Side-chain swaps in a minibinder against a Saccharospirillaceae thioredoxin domain protein

The target, a thioredoxin domain protein from Saccharospirillaceae: MHKQLTVWLFSVILAGLSFADVQEGDAFPAFKIPTLDGKVLDTAQLTGRVLYVDFWASWCTTCKESFPILSELNTELQGTNVFFLGINTDEDVALANKFLLKTPVNFLNVSDRTQKIVEFFQPKGFPTAYIVGKDGIVHTVKAGFAGKAKTKALLLELAAQ

The starting binder, 63 residues long: MEAVEIEVDEALFERAMERLLERARRREDVRVYYVDDDDDDGGVIVVFDDDDPVYIRARRSRR

Backbone model:
Amino acid sequence: MHKQLTVWLFSVILAGLSFADVQEGDAFPAFKIPTLDGKVLDTAQLTGRVLYVDFWASWCTTCKESFPILSELNTELQGTNVFFLGINTDEDVALANKFLLKTPVNFLNVSDRTQKIVEFFQPKGFPTAYIVGKDGIVHTVKAGFAGKAKTKALLLELAAQ
Amino acid sequence: MEAVEIEVDEALFERAMERLLERARRREDVRVYYVDDDDDDGGVIVVFDDDDPVYIRARRSRR
């Protein structure tokens, strides 16, 4: 039994050993999740839309930088089939609400306070975006914010398909 | 506390099951149960991770 070799192999594969690690090409999972404003979103209701799904937390400083730009994109893409969704992973919802008071956005945010949704998806860091086509397939998983122009071009391309 | 339920297609369900069983073999803090739902062709996995269970359901496919 080569325990030392096994340990090294496990260390190399660390990122892939959780629930599912939702990847490009996967069908986007469906779930019901509370919104930060006290309602419930059923993501199955988003079927047929192009989705920009952004995982974030209140401690994420780069999320503060991207959020105003995501709001600009949401505004510029009004009238298209594109839907922006923030998935907050703070266990304390008050931290998420405080963040949004300081960094207001114009797109829906939901609370993954149990962290079971983020644990299933396994994003490599925050922010991470899952961009989903109209067919419900994850077309792009992007760790970090890719920039306004590149993001807008991709979303418009997917919305035209 | 309300359990988290995640509905996935058959391919993602199979990958999730494989990875959860590997995780449970290595760790005692995760328990995995398979529940066969005769009314739904997909299985149900119940995962306990300290506080809140996760239910993973396969979306039925007829294609």

The site combines a target helix carrying K116, I117, E119 and F120, a strand around A30, and the loop leading into that strand from F19. The binder's first strand runs alongside target A30, while its helix and sheet put I6, V8, L12, A16 and I56 around target F120. Binder R15, R19 and D49 form salt bridges with target D26, D21 and K116, respectively.

Structures and outcomes here are all computed, with each swap judged from a modelled interface and nothing measured. Each design is built on the baseline, meaning the best sequence so far, and compared with it.

1. E10->R + R26->E. Both residues are in the binder's helix, and neither keeps up a contact with the target. The design is a better predicted binder and becomes the baseline. The new side chains stay off the target too, and binder A16 loses its contact with target F120, so the contacts don't explain the gain.

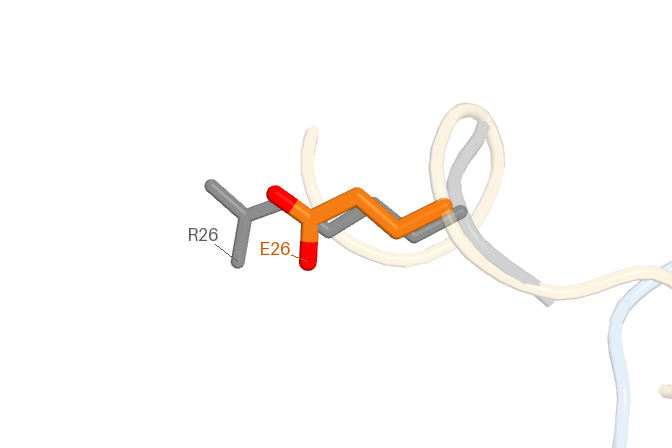
R26->E, with the old binder laid onto the new pose and no target residue near enough to draw; close-ups show the old side chain in gray, the new one in orange and target residues in blue. These views use one predicted model apiece and draw its polar contacts as dashes; only those that persist from model to model count as bonds in the text.

2. V35->P + D49->E. Binder V35, in the second strand, rests on target L5, while loop residue D49 pairs with target K116 and lies near the like-charged E119. The ranking hardly moves, and the baseline stays. The binder shifts and neither new residue holds a contact, but its F48 and D51 now reach target K116, which may make up for the lost salt bridge.

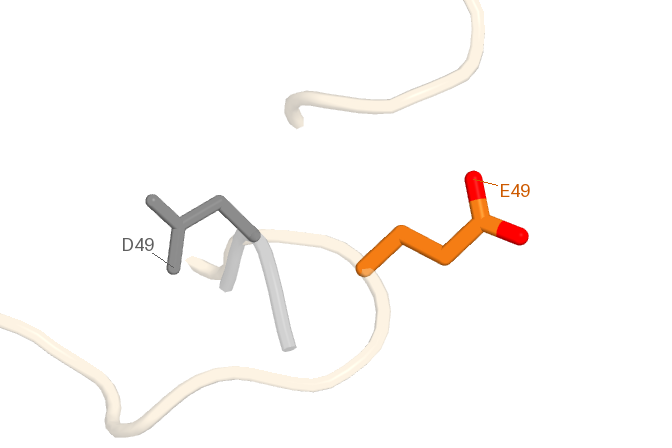
D49->E, with the old binder laid onto the new pose and no target residue close enough to show.

3. Y33->E. This tyrosine in the binder's second strand lies against target V7 and L9, in the greasy stretch near the N terminus. The swap is predicted to be harmless, with no gain to justify keeping it. The glutamate leaves those residues and the binder repositions, suggesting that this hydrophobic contact is dispensable.

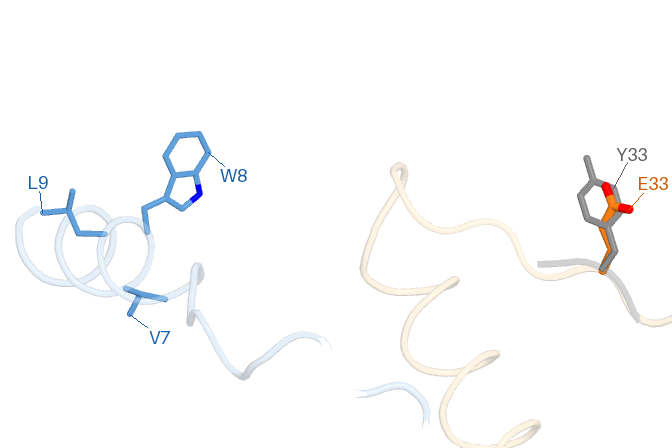
Y33->E beside target V7, W8 and L9.

4. E28->L + Y34->H. Binder E28, in a loop, makes a backbone-to-backbone hydrogen bond with target V12 and touches I13; Y34, in the second strand, grazes target T6, V7 and W8. This design ranks lower and is dropped. Binder L28 meets target S11 instead, and H34 brushes target Q4, L5 and T6. Losing the backbone bond may be the cost, though neither swap is tested alone.

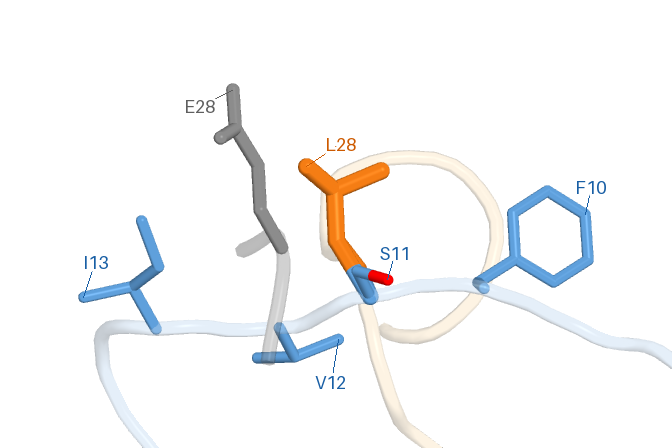
E28->L with target F10, S11, V12 and I13.

5. R27->H. The binder's loop arginine leans on target V12 and I13 and hydrogen-bonds to the backbone of A15. Predicted binding is about the same, so the baseline stands. Histidine keeps none of those contacts, while binder A16 returns to target F120. The arginine's hold on the N-terminal stretch appears to add little overall.

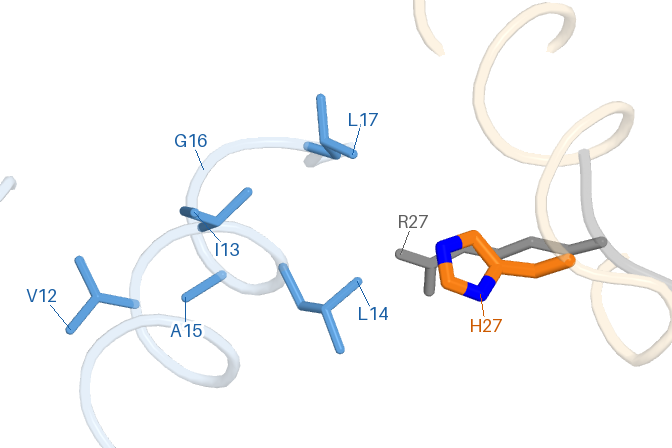
R27->H alongside the target segment from V12 to L17.

6. L20->Y. This leucine in the binder's helix sits against target F19. The swap is predicted to be helpful, and Y20 joins the baseline. The binder settles into a new position with the tyrosine against target F120. Binder A16 also contacts that ring, V4 reaches target T114, and R23 gains a salt bridge to target E119. A larger, aromatic side chain with a polar tip plausibly suits a spot where a phenylalanine adjoins a glutamate.

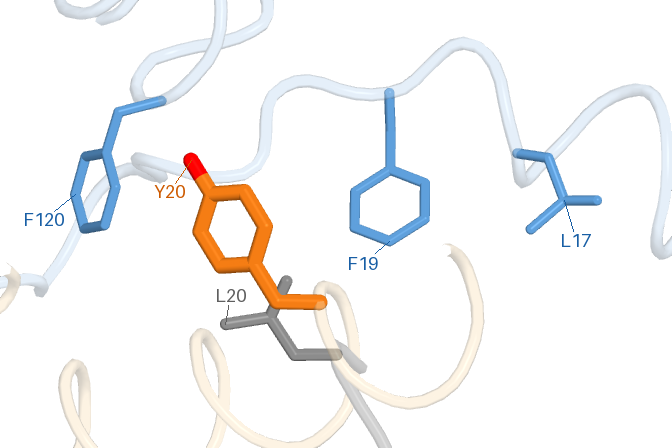
L20->Y with target L17, F19 and F120.

7. E5->M + Y20->H. Binder E5, in the first strand, only skims target A30, F31 and K32, and Y20 contacts target F120. The result is a far poorer predicted binder and is discarded. It cannot be placed reliably on the target. The smaller, more polar histidine may fill the tyrosine's place badly, but the methionine could also be responsible.

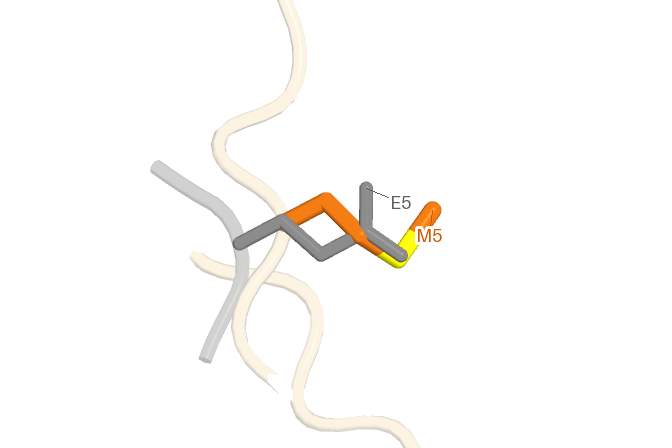
E5->M, with the variant laid onto the earlier design's pose and no target residue within drawing range.

8. D9->L + R23->V. Binder D9, in the loop before the helix, touches target A27, and R23, in the helix, rests against target E119 and forms a salt bridge with it. The pair ranks far lower and is not kept. No trustworthy binding position emerges. Aspartate often caps the start of a helix and valine is a poor helix former, so either swap might unsettle the binder itself.

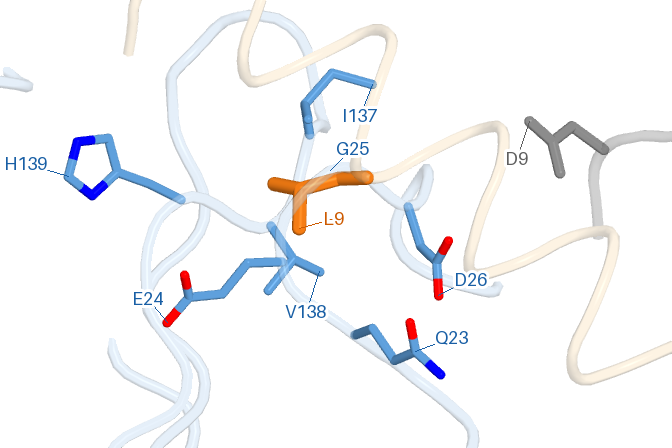
D9->L, with the variant laid onto the earlier design's pose, near target Q23 to D26 and I137 to H139.

9. R15->F + D49->E. From the binder's helix, R15 hydrogen-bonds to the backbone of target D21 and pairs with D26. Binder D49 bridges to target K116, close to E119. Together the swaps are predicted to be very harmful, and both are left behind. Binder F15 merely lies against target D21, and E49 loses the bridge while staying near target E119. A ring cannot replace arginine's polar bonds to this acidic loop, and since D49->E is tolerated in design 2, position 15 is the likelier cause.

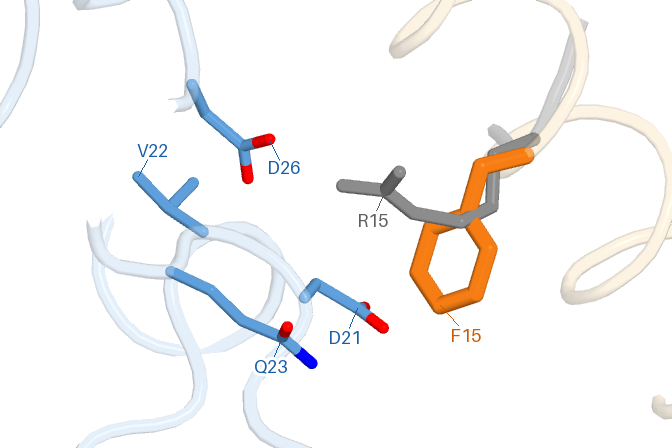
R15->F facing target D21, V22, Q23 and D26.

10. I45->K. This residue in the binder's third strand has no lasting contact with the target. The design ranks far below the baseline and is set aside. The model finds no dependable placement for it. Interface contacts don't account for this, but the isoleucine may belong to the binder's hydrophobic core, where a charge would disrupt the fold.

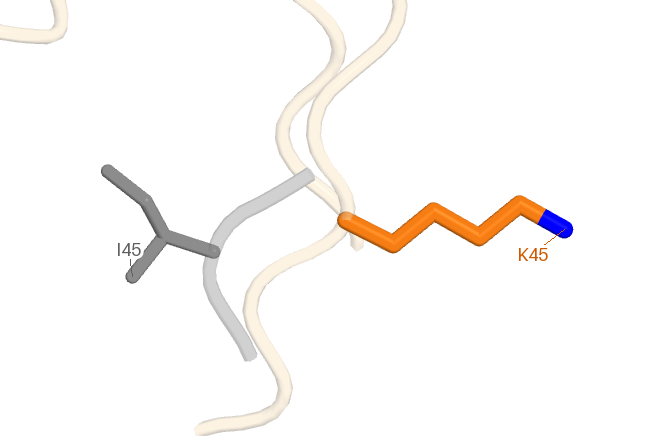
I45->K, with the variant laid onto the earlier design's pose and no target residue close enough to appear.

11. R10->G + L12->R. Both lie early in the binder's helix, where R10 stays clear of the target and L12 presses on target F120. This is a much poorer predicted binder, so the baseline holds. Its position on the target is uncertain. Arginine puts a charge into the hydrophobic cluster and glycine tends to weaken helices; either could explain the fall.

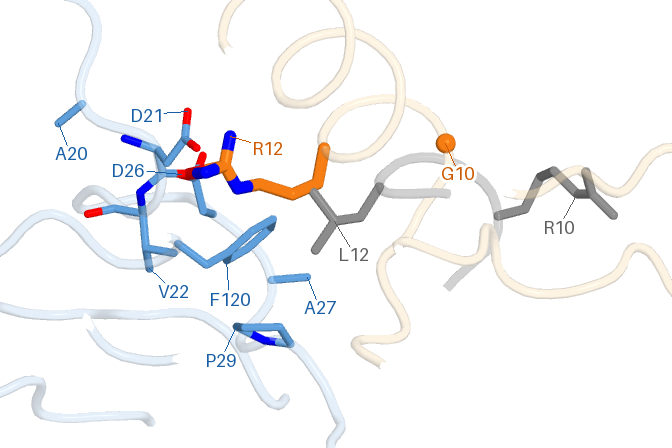
L12->R + R10->G with target A20, D21, V22, D26, A27, P29 and F120.

12. R23->N. The binder's arginine lies along target E119 and makes a salt bridge to it. The design ranks level with the baseline and is not adopted. Asparagine holds no contact with the target, so the bridge seems optional. Its loss alone is therefore unlikely to explain design 8.

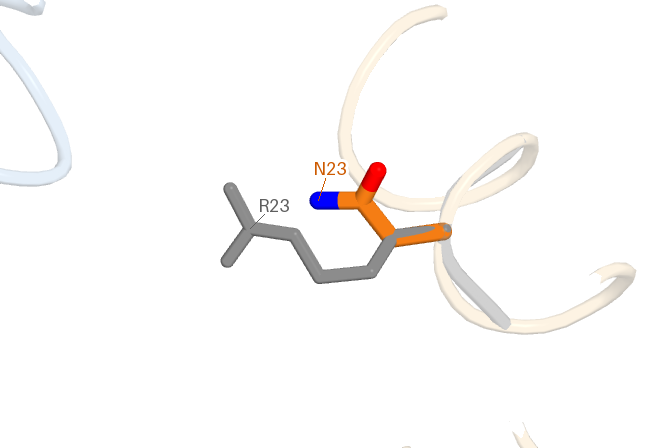
R23->N, with the old binder laid onto the new pose and no target residue near enough to include.

13. Y20->F + I56->M. Binder Y20, in the helix, and I56, in the fourth strand, both contact target F120. The combination is predicted to be severely harmful and is dropped. No reliable complex is modelled. Phenylalanine removes only the tyrosine's hydroxyl, and methionine trades a branched side chain for a flexible one; this design cannot separate their effects.

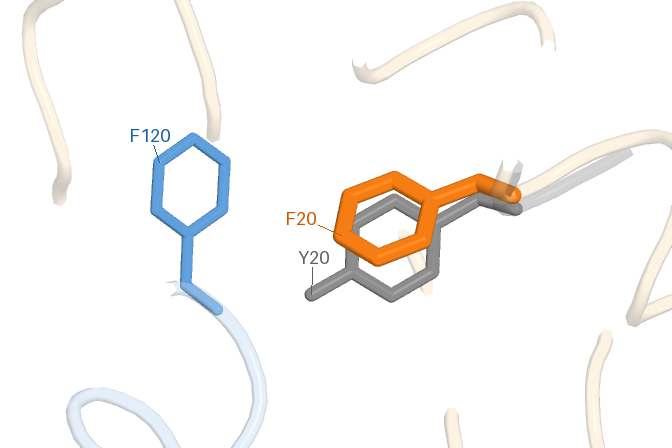
Y20->F next to target F120.

14. D49->G + I56->M. Binder D49 pairs with target K116 near E119, and I56 touches target F120. The ranking is essentially unchanged, as is the baseline. Binder M56 keeps the contact with target F120, though Y20 loses it. Glycine contacts nothing, and binder F48 and D51 again take over at target K116. Methionine's acceptability here points toward the missing hydroxyl in design 13, without proving it.

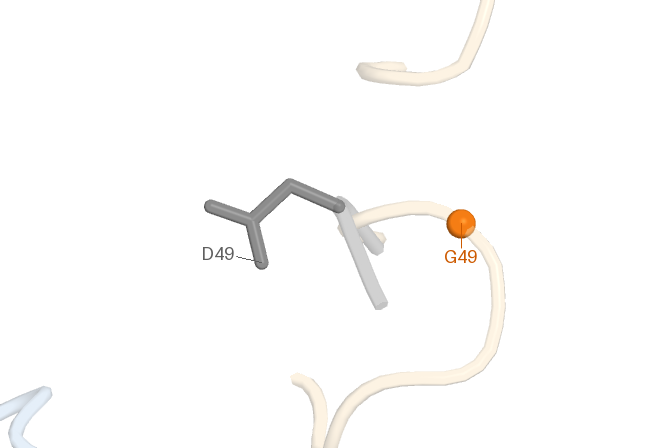
D49->G, with the old binder laid onto the new pose and no target residue close enough to draw.

15. V4->I + D52->N. Binder V4, in the first strand, contacts target T114, K116 and I117. Loop residue D52 touches target T114 and makes a backbone hydrogen bond to K116. The design ranks higher, and both swaps enter the baseline. Binder I4 sits on target K116 and I117, and N52 keeps the aspartate's contacts. Binder R19 trades its bridge with target D21 for contact with A20. Isoleucine may fill the space better, or the acidic loop may benefit from losing a charge, but neither swap can be credited alone.

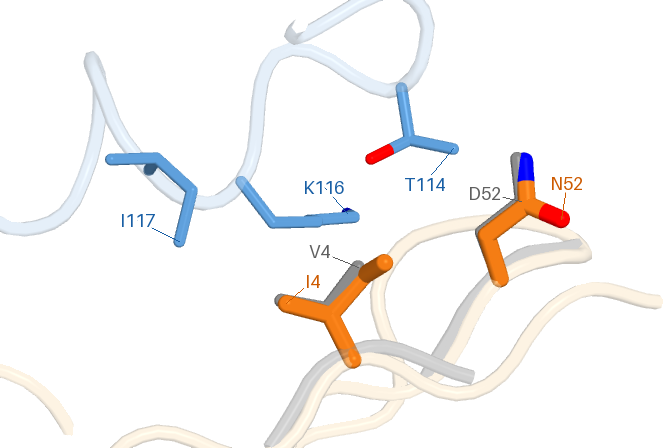
V4->I + D52->N against target T114, K116 and I117.

16. E18->A. This glutamate in the binder's helix makes no consistent contact with the target. The swap is predicted to be neutral and is not carried forward. Alanine just brushes target F19, probably too lightly to matter.

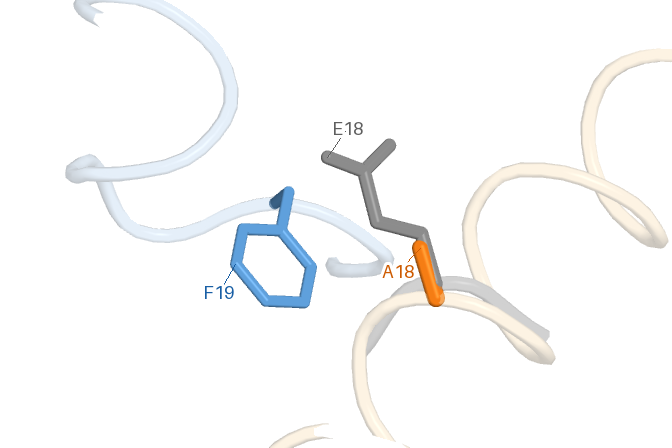
E18->A near target F19.

17. R15->I. The binder's arginine still bonds to the backbone of target D21 and to the charge of D26. The variant is a poorer predicted binder, so arginine stays. Isoleucine touches target A20 and makes neither polar bond. With design 9, this suggests that the acidic loop favors a long, positive hydrogen-bond donor over a hydrophobic side chain.

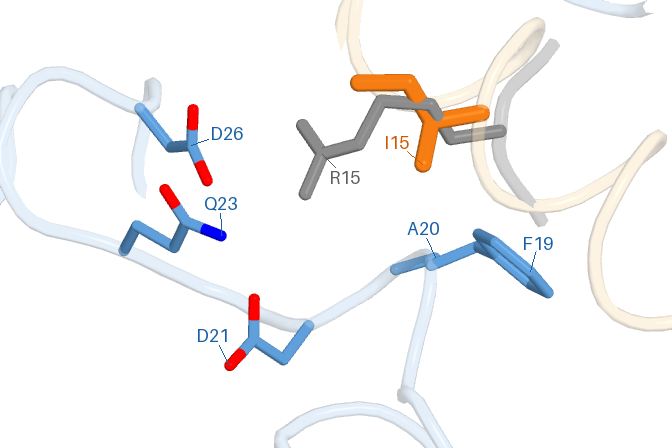
R15->I with target F19, A20, D21, Q23 and D26.

18. I6->Q. In the binder's first strand, I6 nestles against target I117 and F120. The design ranks much lower and is discarded. The binder no longer docks with any confidence. A polar amide is probably a poor fit between these hydrophobic side chains, where it would be buried with few hydrogen-bond partners.

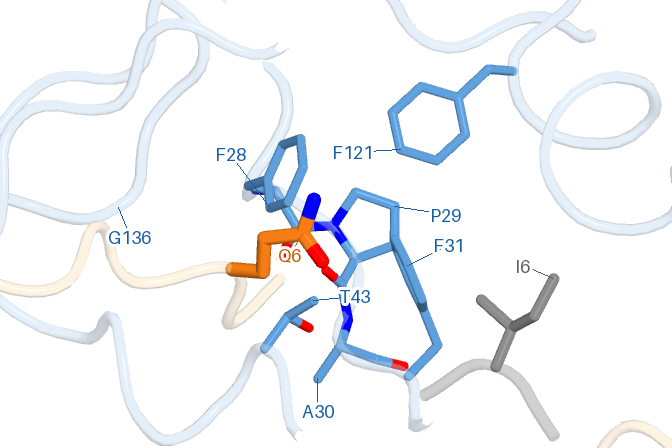
I6->Q, with the variant laid onto the earlier design's pose, near target F28 to F31 and F121.

19. E22->R + D39->E. Neither binder E22, in the helix, nor D39, in a loop, stays in touch with the target. The swaps are predicted to make no real difference, and the baseline remains. The replacements also make no lasting contacts, consistent with exposed positions that tolerate change.

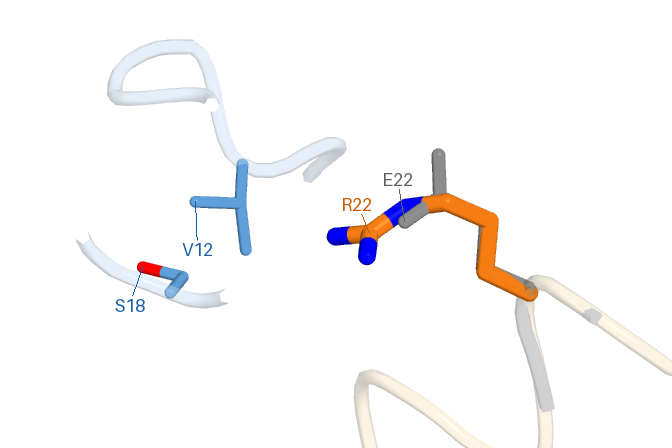
E22->R, with the old binder laid onto the new pose, near target V12 and S18.

The best overall is design 15, which carries V4->I + E10->R + L20->Y + R26->E + D52->N. It is a far better predicted binder than the start, and its interface is modelled with confidence.

Its sequence: MEAIEIEVDRALFERAMERYLERAREREDVRVYYVDDDDDDGGVIVVFDDDNPVYIRARRSRR

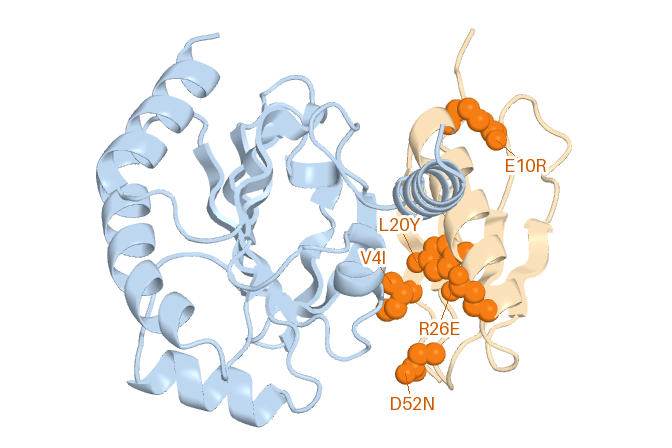
The whole final complex, with the target in pale blue, the binder in pale orange and side chains that differ from the start as orange spheres.

The predictions favor a hydrophobic cluster around target F120 and I117, supplied by binder I4, I6, V8, L12, A16 and I56, next to a backbone hydrogen bond between binder E7 and target A30. Position 6 has the clearest need for a nonpolar side chain, while 56 can take methionine.

At the rim, they favor arginine at binder position 15 for target D21 and D26, and tyrosine at 20. In the final model that tyrosine rests on target E119 and hydrogen-bonds to it, which may be why its hydroxyl seems useful. Binder R19 and R23 also pair with target E119, and D49 and D50 with target K116, although the bridges from 23 and 49 look replaceable.

The changes to avoid, going by the predictions, are polar or charged residues in the cluster, hydrophobic replacements for binder R15, and a charge at binder position 45, which may support the fold without touching the target.